Researcher: How does a binder cover a hydrophobic patch while also satisfying the exposed backbone and charged side chains around it? That is the problem at this largely helical site on a PilT domain protein from the Terrabacteria group.

The target is: MRLLLDTHALAWAVGAPQLLSRRALALLSEPQHTLLVSPVSLWEMSIKYRAGRWPEVAPFVDEQQYTAFAKRLGLEELPIRIPHARLAGQFDTEHKDPFDRLLAAQALLEGVPLVSKDPALSTFPVAIEW

The starting nanobody is: DVQLVESGGGLVQPGGSLRLSCAASGFTSRILAMGWFRQAPGKEREFIGAINLVHDFTFYAVSVKGRFTISRDNSKNTLYLQMNSLRPEDTAVYYCAAFTLDEDTDEPSSYWGQGTLVTVSS

Modeller: Every effect on binding described here, like every structure, comes from computation rather than experiment. Numbering runs sequentially along each chain, without an antibody scheme. Initially, the binder's CDR1 and CDR2 loops cover target V14, P17, L25, F69 and L73, while CDR3 reaches target Q18, L19 and R22.

Researcher: Taking that nanobody as the current lead, what does F59K in CDR2 do?

Modeller: It is predicted to diminish binding sharply. The binder's phenylalanine rests against target V14, G15 and P59, and the lysine variant has no reliable pose. A charge is probably a poor match for that nonpolar surface.

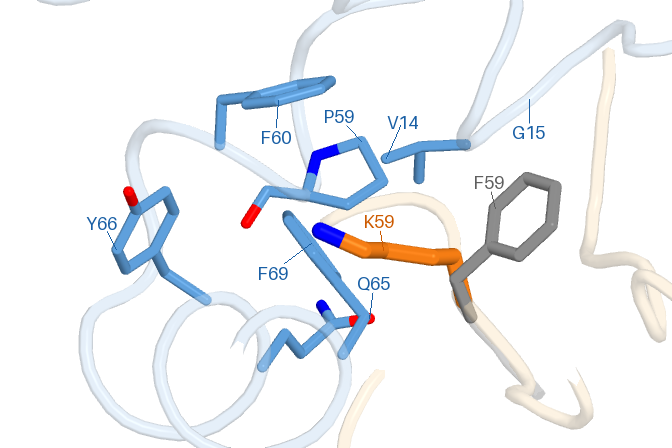
F59K overlaid on the earlier pose near target V14, G15 and P59, with the old side chain gray, the new one orange and target residues blue. These views use one predicted model apiece and draw its polar contacts as dashes; the description keeps to bonds found in a majority of the models.

Researcher: What about D104A with D106I in CDR3?

Modeller: The pair comes out far behind in the prediction. Both aspartates engage target R22, D104 through a backbone hydrogen bond and D106 through packing and a salt bridge. The variant cannot be placed with confidence. Losing negative charge beside arginine is a plausible cause, though neither substitution is isolated.

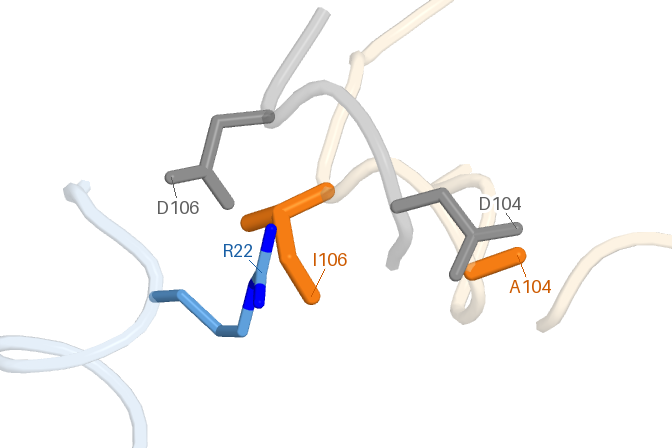
D104A and D106I superimposed on the earlier pose beside target R22.

Researcher: And F99Q, in the same loop?

Modeller: It is predicted to boost binding greatly, and joins the current lead. Phenylalanine simply lies against target Q18, whereas glutamine keeps that contact and adds a hydrogen bond. An amide, able to donate and accept hydrogen bonds, seems a better partner for this polar residue.

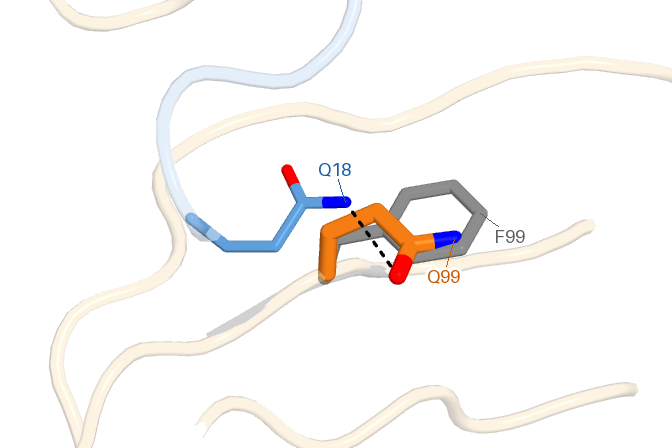
F99Q beside target Q18.

Researcher: How does N52G in CDR2 fare with D106Q?

Modeller: That combination is computed to be very unfavorable. Binder N52 hydrogen-bonds to the backbone of target A13 and V14. Glycine has no side chain to do that, and neutral glutamine cannot replace the salt bridge to target R22. No dependable pose emerges, and either loss could matter.

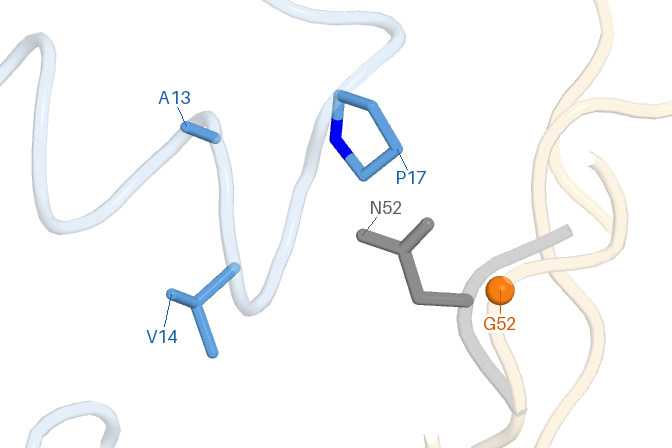
N52G laid onto the earlier pose near target A13, V14 and P17.

Researcher: What happens with E103D in CDR3?

Modeller: Predicted binding is essentially unchanged, so the current lead keeps glutamate. Both residues hydrogen-bond to target R22 through their own backbone, which may explain why shortening the side chain matters little.

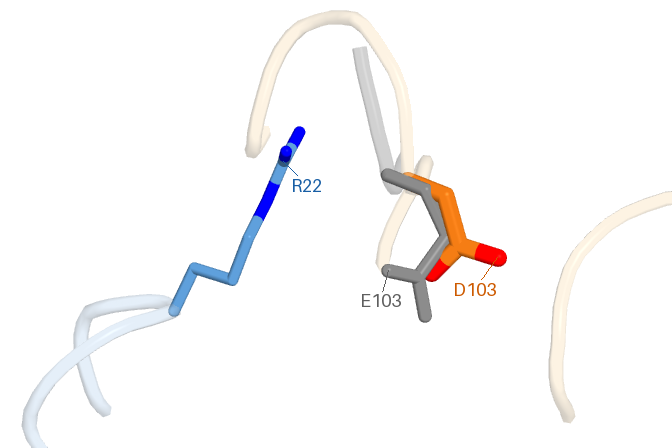
E103D next to target R22.

Researcher: And L32N in CDR1?

Modeller: The prediction puts it far behind. Leucine nestles against target P17, Q18 and L25, while the asparagine variant has no trustworthy placement. The two side chains are of broadly similar size, so I suspect polarity is the difficulty against the target's proline and leucine.

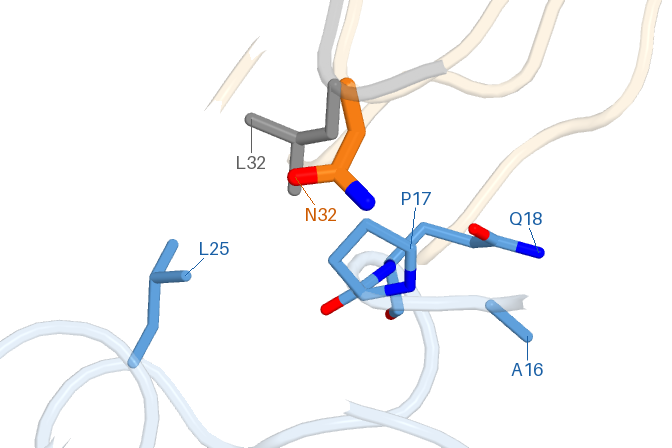
L32N overlaid on the earlier pose by target P17, Q18 and L25.

Researcher: What about L32V together with N52L?

Modeller: Together they are predicted to diminish binding severely, and the pose is uncertain. Valine stays nonpolar but may not span target P17, Q18 and L25. Leucine's side chain cannot reproduce asparagine's hydrogen bonds to target A13 and V14. Their separate costs are unknown.

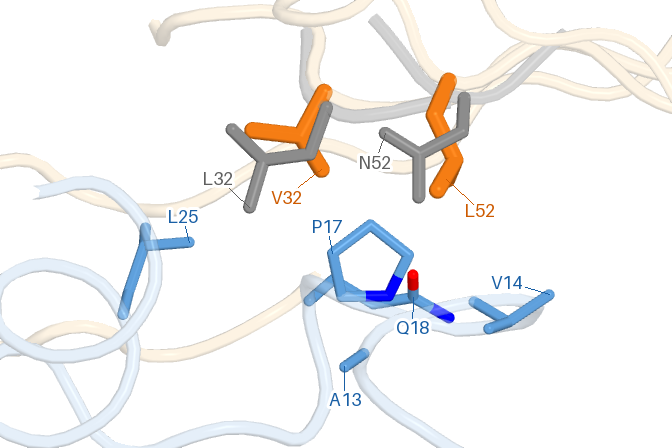
L32V and N52L on the earlier pose, with target A13, V14, P17, Q18 and L25.

Researcher: What does D106Y do alone?

Modeller: It is computed to be strongly unfavorable. Tyrosine lies against target S21 and R22 and hydrogen-bonds to the backbone of target L20, S21 and R22. However, the salt bridge disappears, and in CDR1, binder L32 loses target L25 while binder A33 loses target P17. The new hydrogen bonds apparently cannot repay the lost charge pairing and packing.

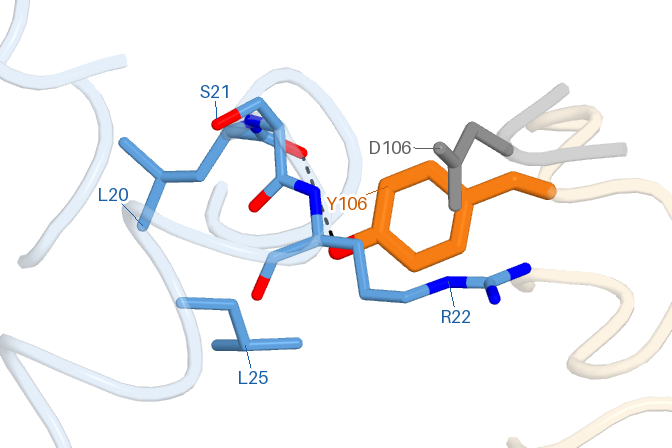
D106Y among target L20, S21, R22 and L25.

Researcher: And D56E in CDR2?

Modeller: It comes out about level in the prediction and is not kept. Either residue bonds through its backbone to target R72, and the negative charge is conserved. Binder K65, in the framework, loses its packing against target Q65, with no evident net cost.

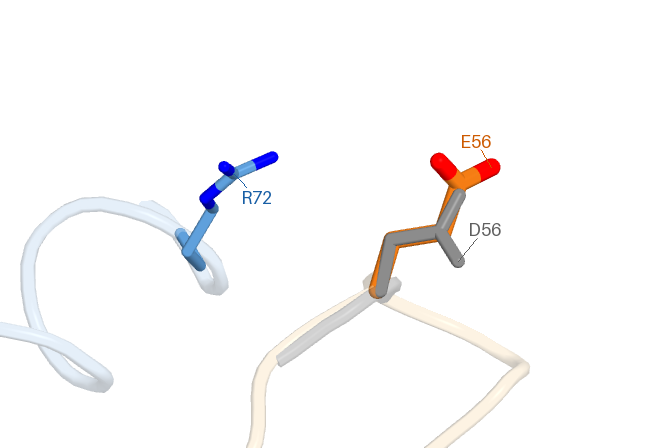
D56E beside target R72.

Researcher: How does P108T in CDR3 compare?

Modeller: It comes out behind in the prediction. Proline touches target Q18 and L19, but threonine retains only Q18, and binder Q99 loses its hydrogen bond to that residue. That neighboring loss may contribute to the setback.

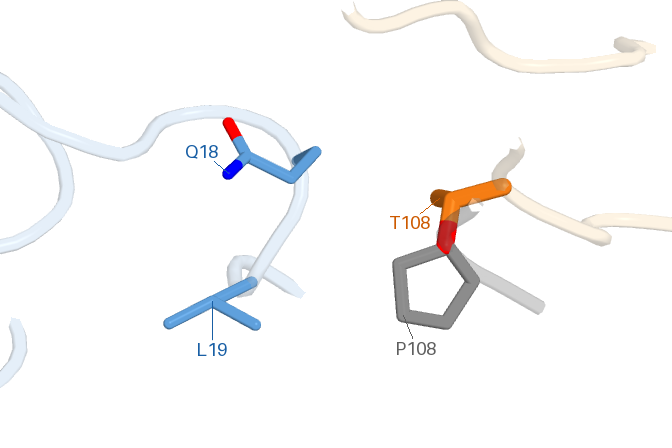
P108T with target Q18 and L19.

Researcher: And F59L combined with P108N?

Modeller: The pair is computed to be roughly neutral, so the current lead stands. Leucine keeps target V14 and P59, trading G15 for F69. Asparagine holds target Q18 but loses L19, while binder D106 gains a hydrogen bond to the backbone of target R22. Neither the aromatic ring nor the proline looks indispensable, although opposing effects could be cancelling.

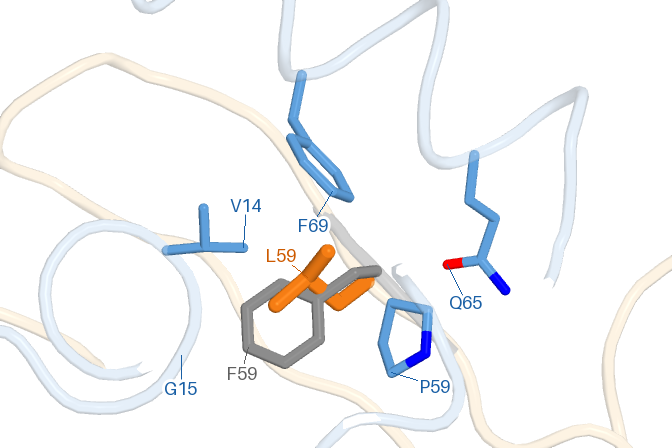
F59L near target V14, G15, P59 and F69.

Researcher: What about L32Y in CDR1 with H55L in CDR2?

Modeller: This variant is predicted to diminish binding substantially. Tyrosine touches the same target residues as binder L32 did. Leucine at 55 keeps target L73 but exchanges histidine's hydrogen bond to the backbone of target L28 for one from its own backbone to target R72. Elsewhere, binder N52 gains packing against target P17, and binder D106 loses packing against target R22. These shifts do not clearly explain so large a drop.

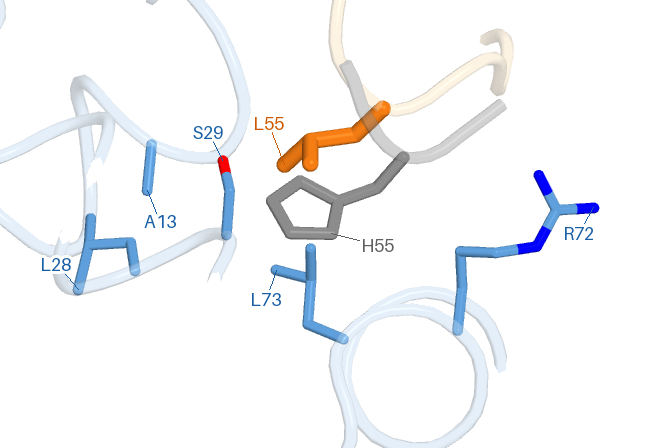
H55L near target L28, R72 and L73.

Researcher: How do L32Q and the CDR2 substitution F57L fare?

Modeller: They come out far behind in the prediction, without a convincing pose. Binder F57 contacts target V14, F69, R72 and L73, a broad surface that leucine may cover poorly. Glutamine also brings polarity toward target P17 and L25, so the blame cannot be assigned to one substitution.

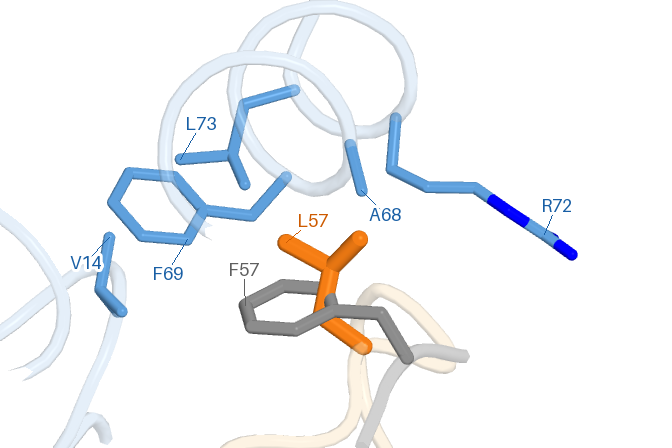
F57L superimposed on the earlier pose amid target V14, F69, R72 and L73.

Researcher: What does N52W do?

Modeller: It is computed to be highly unfavorable. The small amide that bonds to the backbone of target A13 and V14 gives way to a bulky indole. Crowding seems likely, but there is no reliable pose to confirm it.

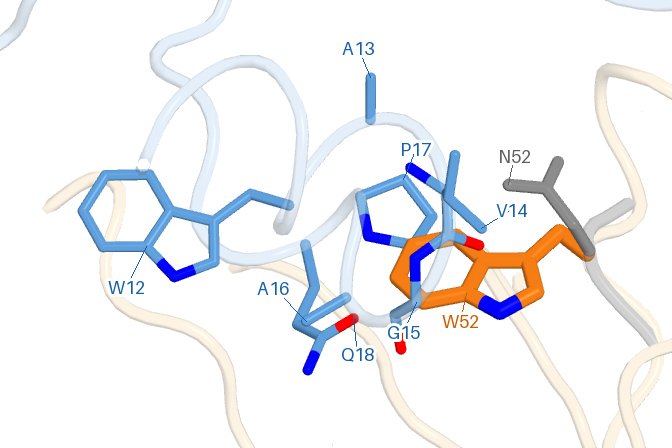
N52W laid onto the earlier pose along target A13, V14, G15 and P17.

Researcher: And H55F with L101Q in CDR3?

Modeller: This variant comes out ahead in the prediction, and both substitutions join F99Q in the current lead. Phenylalanine gives up histidine's hydrogen bond but packs against both target L28 and L73. Binder L101 only grazes target Q18, L20 and L25, whereas glutamine hydrogen-bonds to the backbone of Q18 and L20. Binder D104 and D106 also gain hydrogen bonds with target R22, and D106 now touches target S21. Each new side chain seems suited to its surroundings, but their contributions cannot be separated.

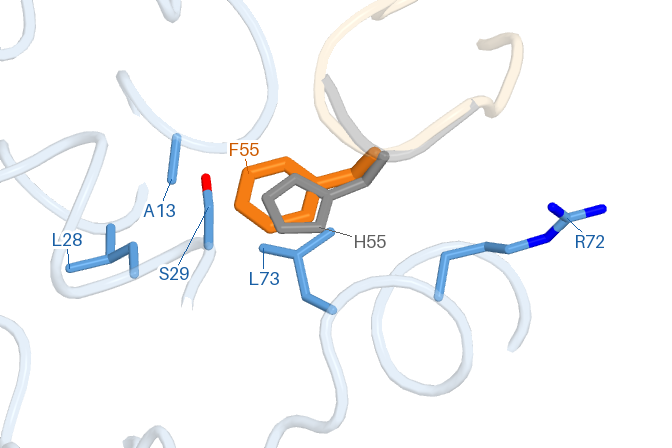
H55F near target L28, S29 and L73.

Researcher: On that background, what about N52Y?

Modeller: It is predicted to diminish binding steeply, leaving the pose unresolved. Tyrosine can form hydrogen bonds, but its hydroxyl sits much farther out than asparagine's amide, probably too far to serve the backbone of target A13 and V14.

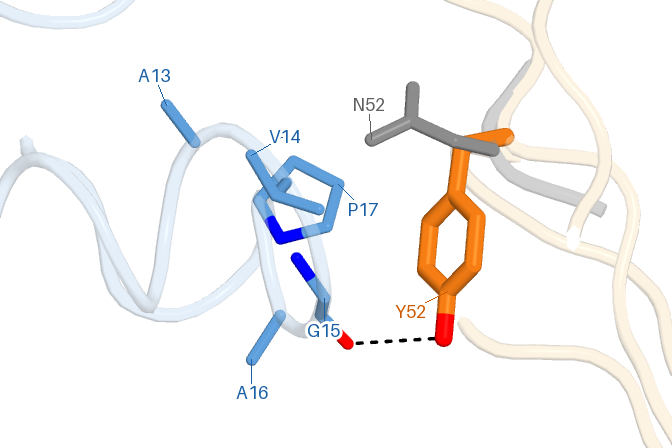
N52Y alongside target A13, V14 and P17.

Researcher: And F55R with Q101K?

Modeller: The pair is computed to be unfavorable and is not adopted. Arginine keeps target L73 and replaces packing against target L28 with hydrogen bonds to the backbone of L28 and R72. Lysine preserves the bonds to target Q18 and L20 and adds packing against Q18. Binder F59 and K65 regain contact with target V14 and Q65, respectively. Yet the salt bridges from binder D56 to target R72 and binder D106 to target R22 vanish. Added positive charge near those arginines may disturb their pairing.

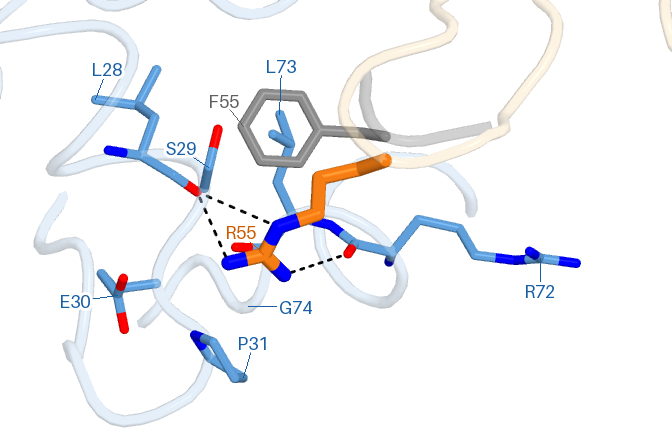
F55R near target L28, R72 and L73.

Researcher: Which design is best overall?

Modeller: The one carrying H55F, F99Q and L101Q. It comes out far ahead of the start in the prediction, with a confidently modelled interface.

Its sequence is: DVQLVESGGGLVQPGGSLRLSCAASGFTSRILAMGWFRQAPGKEREFIGAINLVFDFTFYAVSVKGRFTISRDNSKNTLYLQMNSLRPEDTAVYYCAAQTQDEDTDEPSSYWGQGTLVTVSS

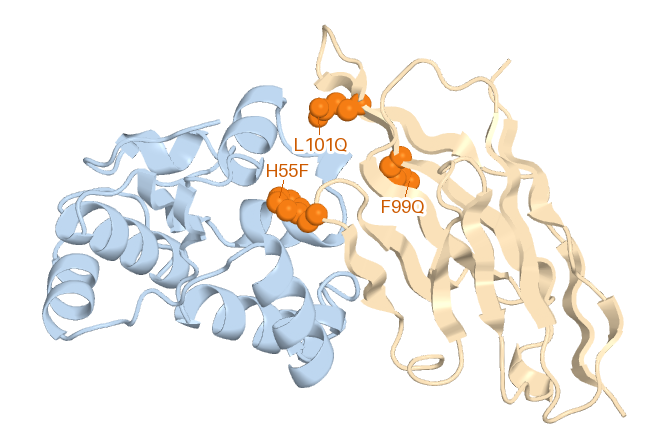
The whole final complex, with the target pale blue, the binder pale orange and side chains that differ from the start as orange spheres.

Researcher: What does this target want from a binder?

Modeller: The predictions favor nonpolar side chains over its hydrophobic surface: binder L32, A33 and V54 around target P17, binder F55 and F57 around target L73, and phenylalanine, or perhaps leucine, at binder position 59. They favor amides where the target offers hydrogen bonds: binder N52 against the backbone of target A13 and V14, and binder Q99 and Q101 around target Q18. Support for F55 and Q101 is joint, whereas Q99 is supported on its own.

They also favor keeping binder D106 opposite target R22. Binder D56 and K65 form further modelled salt bridges, to target R72 and D62, and swapping one acid for the other is tolerated at binder positions 56 and 103. They argue against lysine at binder position 59, a polar replacement at 32, bulk at 52, losing the acid at 106, and positive charges at 55 and 101 together.